Designing a minibinder against a cupin type-2 domain-containing protein

The target is a cupin type-2 domain-containing protein from Spirochaetota.

Target sequence: MDAKVLKKGEGKILIEGEEFTEIFWHSDKLIFSVSSLLPGQRAILDPGHPGSDEVCYVVQGTIVMHLPEKDQHFLVRAGDAVFIPPGQPHYAINVDDQKAVMTWALAPRLR

Starting binder sequence: MTLEELLERFKEKDKRYLEDIIEQYQMLLLMYKQNPDEEEYKKLLKEFVKNVKRNIDRFMERREEELEEFLEEKQ

Here is the predicted structure of the unmutated complex.
Amino acid sequence: MDAKVLKKGEGKILIEGEEFTEIFWHSDKLIFSVSSLLPGQRAILDPGHPGSDEVCYVVQGTIVMHLPEKDQHFLVRAGDAVFIPPGQPHYAINVDDQKAVMTWALAPRLR
Amino acid sequence: MTLEELLERFKEKDKRYLEDIIEQYQMLLLMYKQNPDEEEYKKLLKEFVKNVKRNIDRFMERREEELEEFLEEKQ
Repeated sequence: MDAKVLKKGEGKILIEGEEFTEIFWHSDKLIFSVSSLLPGQRAILDPGHPGSDEVCYVVQGTIVMHLPEKDQHFLVRAGDAVFIPPGQPHYAINVDDQKAVMTWALAPRLR
Repeated sequence: MTLEELLERFKEKDKRYLEDIIEQYQMLLLMYKQNPDEEEYKKLLKEFVKNVKRNIDRFMERREEELEEFLEEKQ
């Protein structure tokens, strides 16, 4: 596969709950996407990805990342990242009064 | 903070909020133009509009709370 650029809007749009996501890459080795939550919006519970590592990096705004199985939550601000262990259910809530924008990297893709 | 300053903040927040919604519509339009699928697009647009409607209601409720807090603030 050659190097290429996908411009904003050239990816596949997915809406799950209130989370607005653009998927740029979806391969057996990597999923990379950018999602947003308007003020007060929340993602649905993601059941987790057994066998895969996942990282969320916040580009804009502030979210709370919930890991309900562990009874944990983390405030993640722009410039910060959070690691989601394999198989851990999780969801994000935008607690800010501005849009939250975050990137997601998941590797490897096993489903 | 003065009432004028509060109104300017409300104006700027509303402008940014509306611009964010418009951007999401533009992304949906770009997706449709590149790969038209009428049934997929209809489902996605219905969900998007429902989400935005609910979110606008919540956004305005928070605006009312912000105003009430300002008016109750003691000088």

Every structure here is predicted, and every verdict on binding is computed from the modelled interface, not measured.

The first variant, Glu47→Ile/Arg58→Tyr, is predicted to bind more tightly than the starting binder. Both mutations lie in helix 2. Ile47 meets the target's Ile15, as the glutamate did, but with a wholly nonpolar side chain. Arg58 had a salt bridge to target Glu18 and a hydrogen bond to the Gly40 backbone; tyrosine trades these for a ring resting against the Pro39–Gly40 loop. Either mutation could be responsible. Both enter the parent sequence, the best design so far, on which each new variant is built.

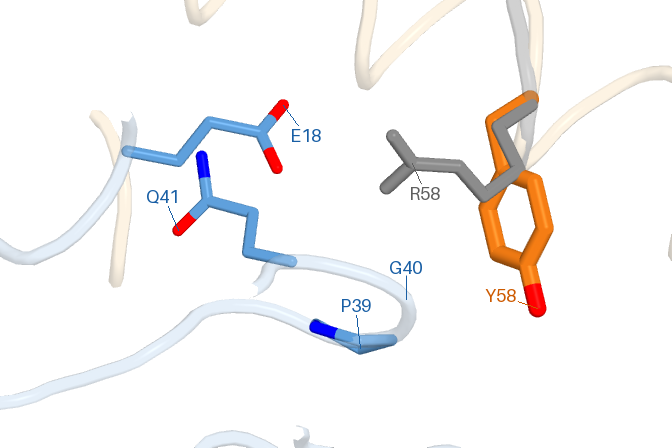
Arg58→Tyr beside target Glu18, Pro39, Gly40 and Gln41, with the old side chain gray, the new one orange and target residues blue. Throughout, dashed lines are the polar contacts of just the one model drawn; the description keeps to bonds found in a majority of the models.

Leu44→Tyr/Asn55→Thr, also in helix 2, is predicted to be severely damaging. Leu44 touched target Ile13 and Ile15, whereas tyrosine reaches only Ile15. Asn55 lay against target Leu38 and Gln41 and hydrogen-bonded to the Pro39 backbone. Threonine loses that bond and only grazes the loop, perhaps because its branched side chain fits poorly there. The parent stands.

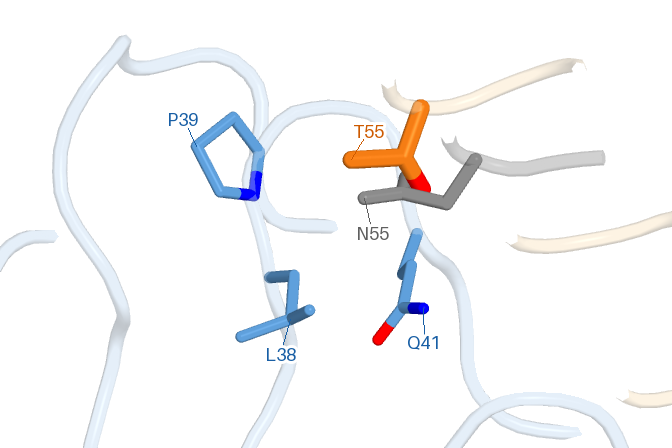
Asn55→Thr with target Leu38, Pro39 and Gln41.

In helix 1, Gln24→Tyr/Leu28→Tyr is predicted to weaken binding. Tyr24 keeps the glutamine's contact with target Phe20, adds Leu38, and replaces a hydrogen bond to Ser36 with bonds to Gln41 and the Glu18 backbone. Tyr28 retains Phe20 but loses Ile13, and binder Asp20 loses its salt bridge to target Lys99. The added bulk may cost more in overall fit than the new bonds return. Neither mutation is kept.

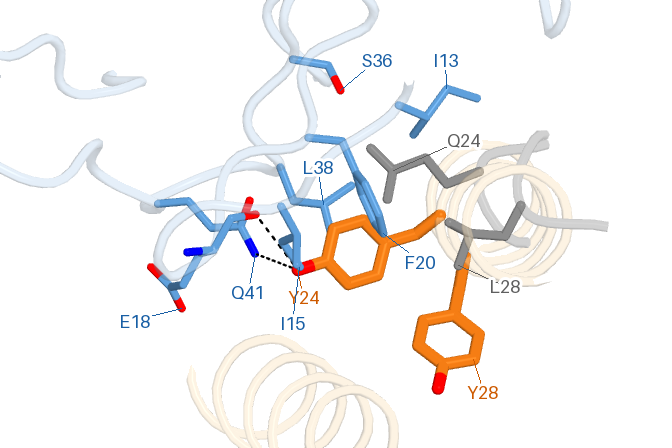
Gln24→Tyr/Leu28→Tyr among target Ile13, Glu18, Phe20, Ser36, Leu38 and Gln41.

With Glu72→Arg, the binder is predicted to bind much more weakly. Neither side chain at this position, near the end of helix 2, makes steady contact with the target. Yet the pose shifts, and helix 1 gains contacts with target Leu38 while losing its hydrogen bond to Ser36. Local contacts do not explain the result, and the mutation is dropped.

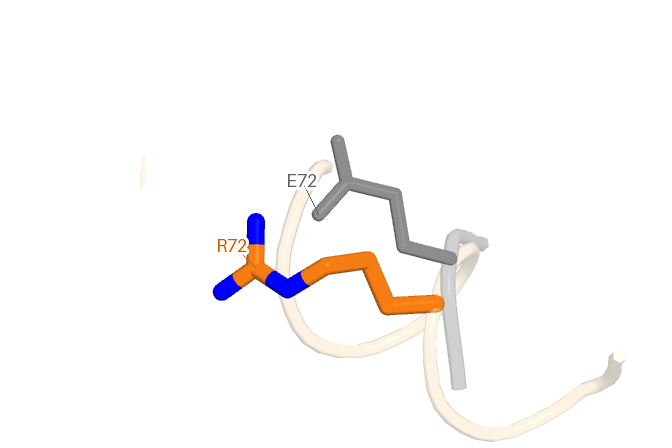
Glu72→Arg, with the old binder laid onto the new pose and no target residue close enough to draw.

Glu23→Lys/Tyr58→Phe is predicted to be strongly damaging. Glu23, in helix 1, formed salt bridges with target Lys8 and Lys99; a lysine brings like charge to that site and makes no steady contact. Phe58 still covers target Pro39 and Gly40. The charge reversal is the more obvious suspect, though the missing tyrosine hydroxyl may matter too. The parent is unchanged.

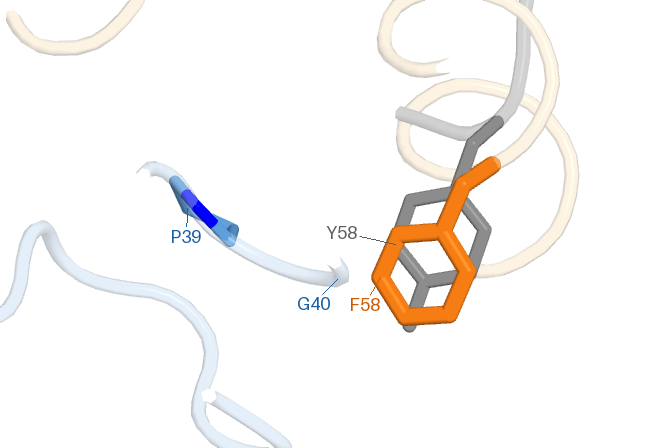
Tyr58→Phe against target Pro39 and Gly40.

Much weaker binding is predicted for Ile21→Trp/Tyr58→Glu. Trp21, in helix 1, makes fuller contact with target Leu38 than isoleucine did. Glu58, however, loses target Pro39 and scarcely reaches Gly40. A flexible acid is plausibly a poor substitute for a flat ring on this loop, although the tryptophan could share the blame. Both are discarded.

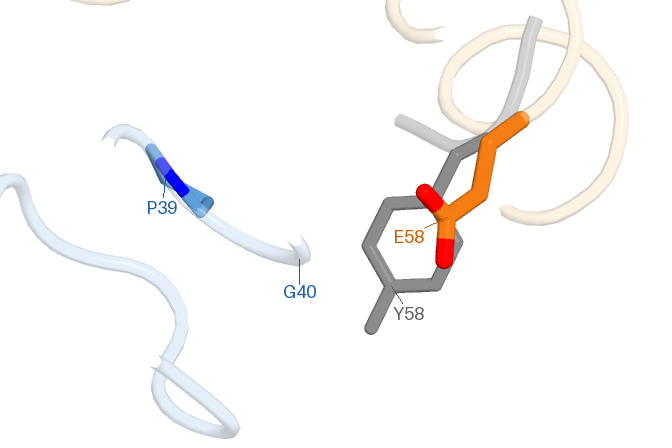
Tyr58→Glu near target Pro39 and Gly40.

Asn55→Ser is predicted to be advantageous. Serine gives up the asparagine's contact with target Leu38 but preserves the hydrogen bond to the Pro39 backbone and the contact with Gln41. Nearby, binder Asn51 and Arg54 gain hydrogen bonds to target Gln41 and Gly40, respectively. A small, unbranched donor may let the helix settle against the loop while keeping the bond that threonine lost. Ser55 joins the parent sequence.

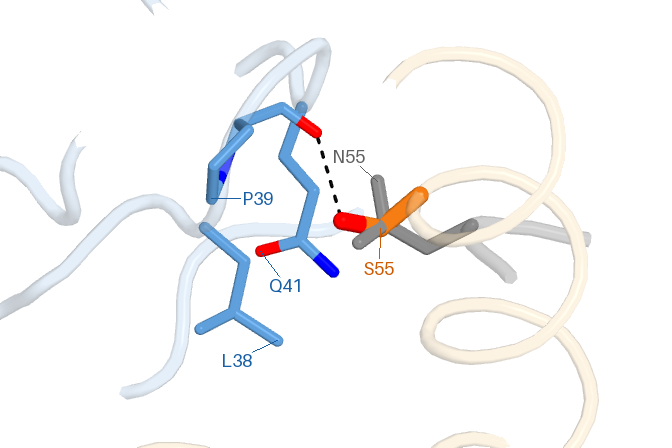
Asn55→Ser with target Leu38, Pro39 and Gln41.

The reversion Tyr58→Arg is predicted to bind far more weakly. In the current parent, Tyr58 lies against target Pro39, Gly40 and Val95 and hydrogen-bonds to the Val95 backbone. Arginine recovers its Glu18 salt bridge and Gly40 hydrogen bond but abandons Pro39 and Val95, while binder Arg54 loses its own bond to Gly40. This single mutation shows that tyrosine is preferred here, probably because it spans two target loops. Tyr58 stays.

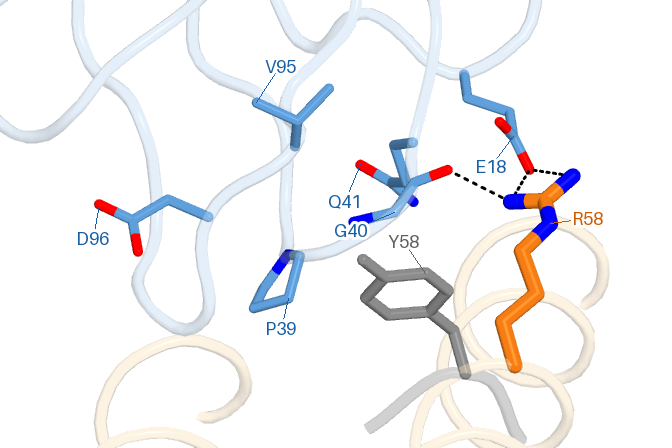
Tyr58→Arg with target Glu18, Pro39, Gly40 and Val95.

Arg54→Lys/Tyr58→Arg is predicted to be damaging. Arg54, in helix 2, held a salt bridge to target Glu18 and a hydrogen bond to the Gly40 backbone, whereas lysine only brushes Glu18. Arg58 takes up those bonds at the expense of the tyrosine's contacts with Pro39 and Val95. The penalty is smaller than for Arg58 alone, so lysine cannot be singled out as harmful. Neither is retained.

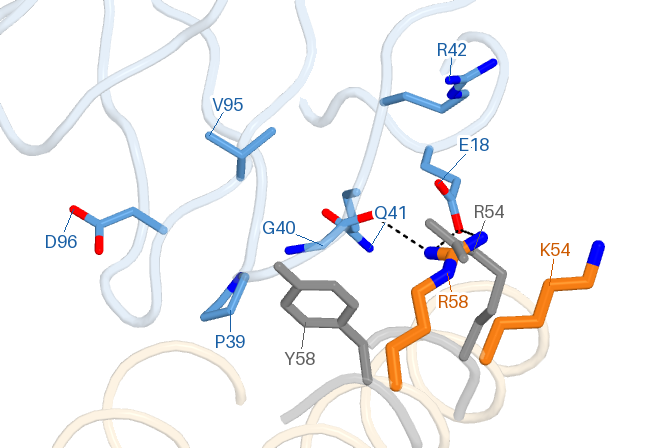
Arg54→Lys/Tyr58→Arg around target Glu18, Pro39, Gly40 and Val95.

For Gln34→His/Val52→Lys, the prediction is weaker binding. His34, in helix 1, remains as marginal to target Gly9 and Glu10 as the glutamine was. In helix 2, Val52 hardly reached target Leu38, while lysine presses against it. Binder Gln24 loses Leu38, and binder Arg62 and Arg63 lose salt bridges to target Asp96 and Asp97. A long, charged residue may sit awkwardly beside that leucine. The parent carries on.

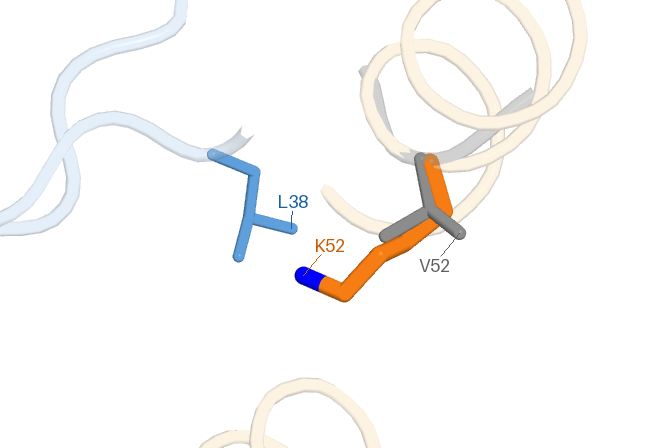
Val52→Lys beside target Leu38.

Gln24→Arg/Ser55→Tyr is predicted to do substantial damage. Arg24 preserves the glutamine's contacts with target Phe20, Leu38 and Ser36 and adds a bond to the Ser36 backbone. Tyr55 leans on target Leu38 and Pro39 but loses the serine's hydrogen bond, and the pose shifts. A ring may be too large where serine fitted, though the arginine's effect cannot be separated. Both are set aside.

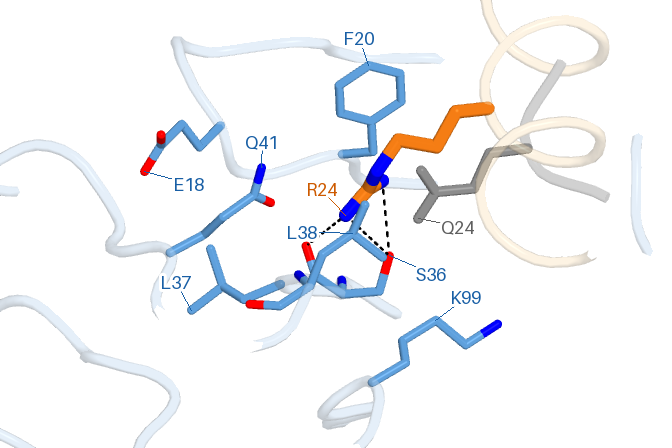
Gln24→Arg with target Phe20, Ser36 and Leu38.

Asn51→Gln/Arg54→Ile is predicted to bind more weakly. In helix 2, Gln51 keeps the asparagine's hydrogen bond to the target's Gly17 backbone and its contact with Glu18, but the bond from its own backbone to Gln41 disappears. Ile54 makes no steady contact and cannot replace the arginine's bonds to Glu18 and Gly40. Losing these polar links is a plausible cause, and the variant is not kept.

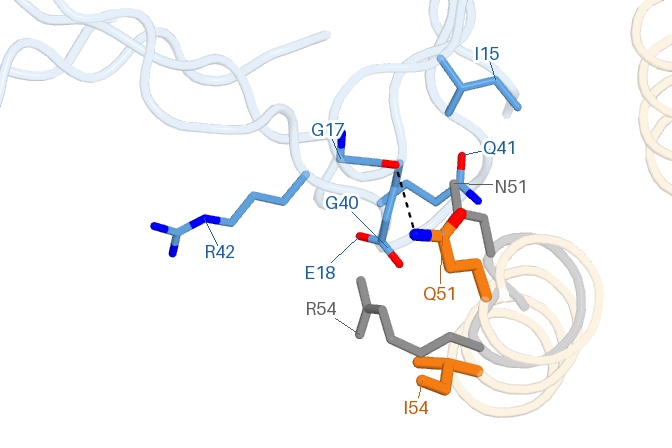
Asn51→Gln/Arg54→Ile near target Gly17, Glu18, Gly40 and Gln41.

Glu40→Arg/Val52→Ala is predicted to be tolerated, with little net change. Glu40, in helix 2, formed a salt bridge with target Lys12. Arginine instead lies along that lysine and hydrogen-bonds to the Ile13 backbone, which may compensate. Ala52, like valine, has only a glancing contact with the target. With no clear gain, the parent remains.

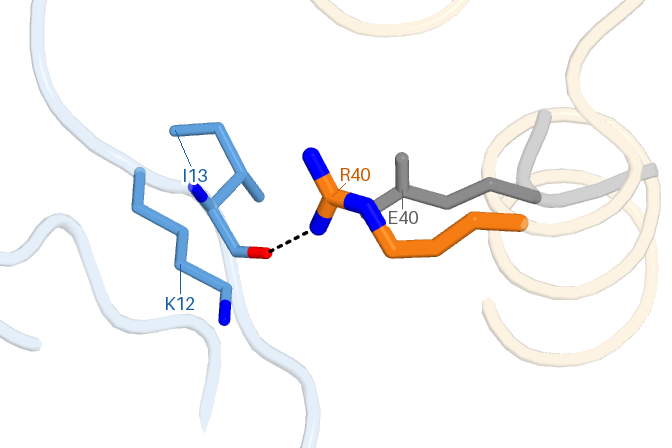
Glu40→Arg with target Lys12 and Ile13.

A large loss of binding is predicted for Arg54→Tyr/Tyr58→Asp. Neither new residue touches the target steadily, so the salt bridge to target Glu18 goes, along with the ring's contacts at Pro39, Gly40 and Val95. Aspartate is short and brings negative charge toward Glu18, and a tyrosine one helical turn earlier apparently cannot stand in for Tyr58. Both mutations are dropped.

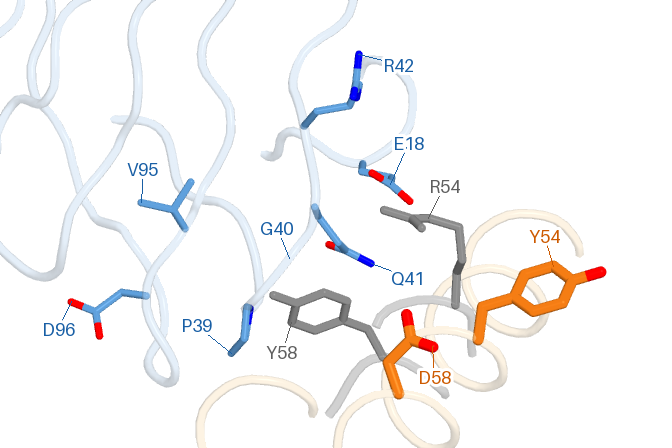
Arg54→Tyr/Tyr58→Asp around target Glu18, Pro39, Gly40 and Val95.

Glu23→Gln/Leu44→Tyr is predicted to be tolerated, binding about as well as the parent. Gln23 exchanges the salt bridges to target Lys8 and Lys99 for a hydrogen bond to Lys99, and Tyr44 meets target Ile15 as leucine does. A neutral polar residue thus seems acceptable at position 23. The result also points toward Thr55 as the trouble in Leu44→Tyr/Asn55→Thr, although the background differs. The parent is retained.

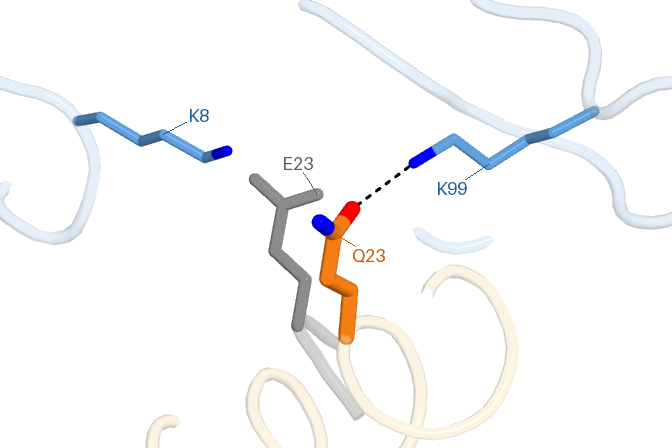
Glu23→Gln with target Lys8 and Lys99.

Val49→Ala/Tyr58→Arg is predicted to be damaging. Position 49, in helix 2, has no steady target contact with either side chain. Arg58 again bonds to target Glu18 and Gly40 while surrendering Pro39 and Val95, which probably accounts for the loss. The contacts do not show why it is milder than with Arg58 alone. Neither mutation goes forward.

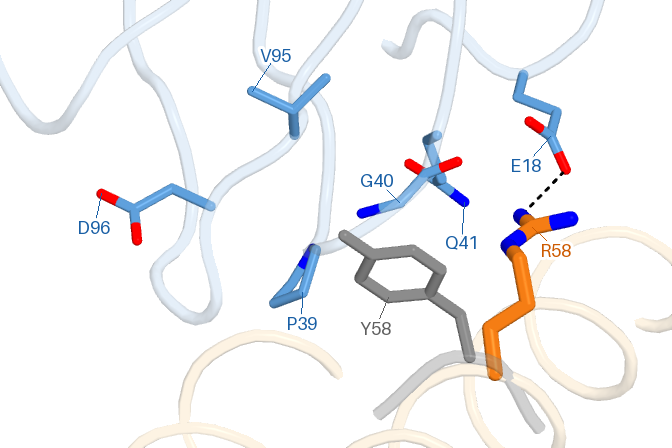
Tyr58→Arg with target Glu18, Pro39, Gly40 and Val95.

Tyr17→Pro/Phe48→Met is predicted to bind much more weakly, and the binder cannot be placed on the target with confidence. In the parent, Tyr17 in helix 1 rests on target Pro39, and Phe48 in helix 2 on target Phe20. Proline lacks the backbone NH a helix needs and may distort helix 1, but without a reliable pose this remains conjecture. The variant is discarded.

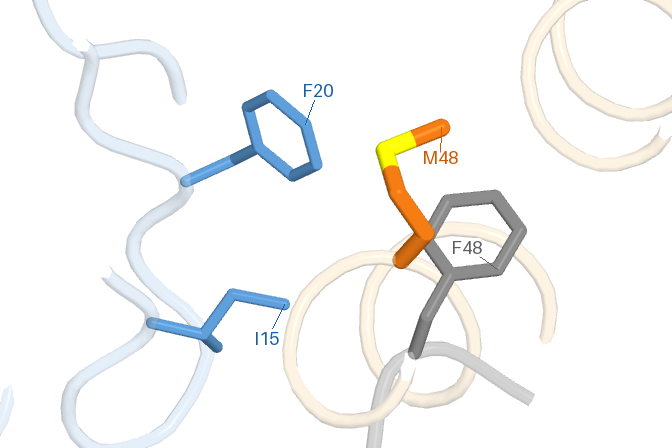
Phe48→Met near target Ile15 and Phe20, with the variant laid onto the earlier design's pose.

Met31→Tyr/Phe48→Asn is predicted to bind more tightly. Met31, in helix 1, touched target Ile13, and the broader tyrosine covers both Ile13 and Ile15. Binder Leu30 also gains Ile13, and Gln34 gains a hydrogen bond to the target's Gly11 backbone. Asn48 all but gives up the phenylalanine's contact with target Phe20, so that contact appears dispensable here. Better coverage of the isoleucines may explain the gain, but neither mutation is tested alone. Both enter the parent sequence.

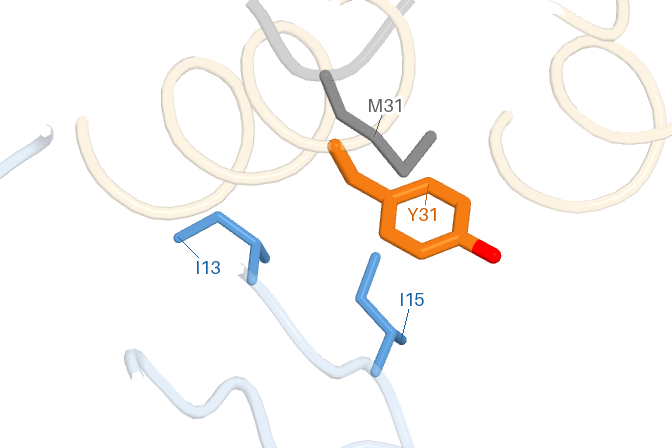
Met31→Tyr against target Ile13 and Ile15, with the old binder laid onto the new pose.

Leu29→Asp/Lys42→Glu is predicted to be tolerated, leaving binding essentially unchanged. Neither position, in helix 1 and helix 2 respectively, contacts the target steadily before or after mutation, which may be why the added negative charge matters little. The parent is kept.

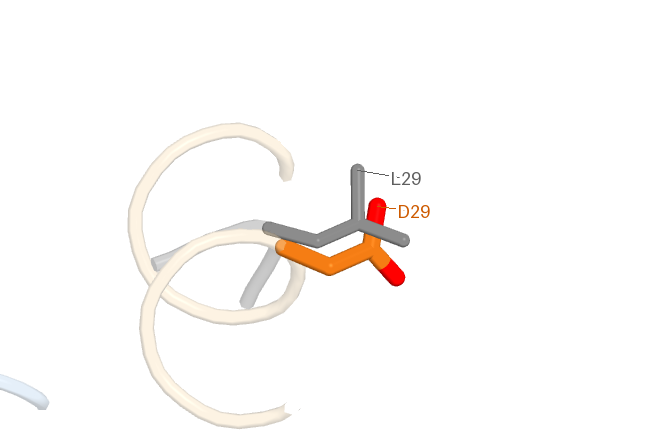
Leu29→Asp, with no target residue close enough to draw.

The best design overall therefore carries Met31→Tyr/Glu47→Ile/Phe48→Asn/Asn55→Ser/Arg58→Tyr. It has a confidently modelled interface and is predicted to bind far more tightly than the starting binder.

Final binder sequence: MTLEELLERFKEKDKRYLEDIIEQYQMLLLYYKQNPDEEEYKKLLKINVKNVKRSIDYFMERREEELEEFLEEKQ

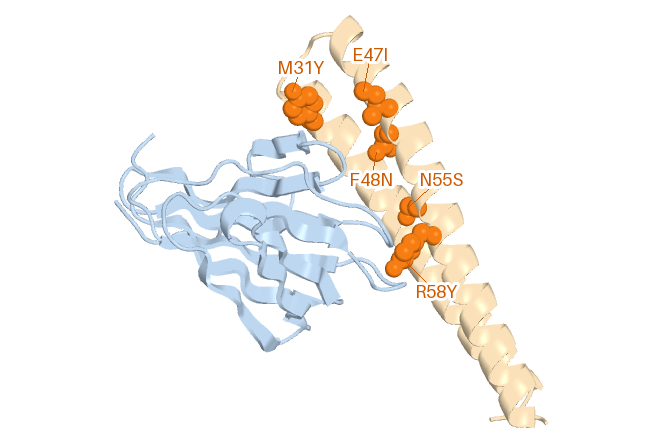
The final complex, with the target pale blue, the binder pale orange and side chains that differ from the start as orange spheres.

For this target, the predictions most clearly favor tyrosine at binder position 58, spanning target Pro39, Gly40 and Val95, and a small hydrogen-bond donor, serine, at 55, facing the Pro39 backbone. Arg54 supplies a positive partner for target Glu18. Along helix 1, the favored design places Tyr17 on target Pro39, Gln24 and Met27 on Phe20, and Leu30 and Tyr31 over the strand bearing Ile13 and Ile15. Binder Asp20 and Glu23 complement the target's Lys99 and Lys8 patch, with glutamine also acceptable at 23.

The predictions disfavor arginine at 58 and, in isolation from the interface, at 72, the latter for reasons the contacts leave unexplained. On the less certain evidence of paired mutations, they also argue against acids at 58, branched or bulky residues at 55, nonpolar or aromatic replacements at 54, lysine at 23 or 52, tyrosines at both 24 and 28, and proline within helix 1.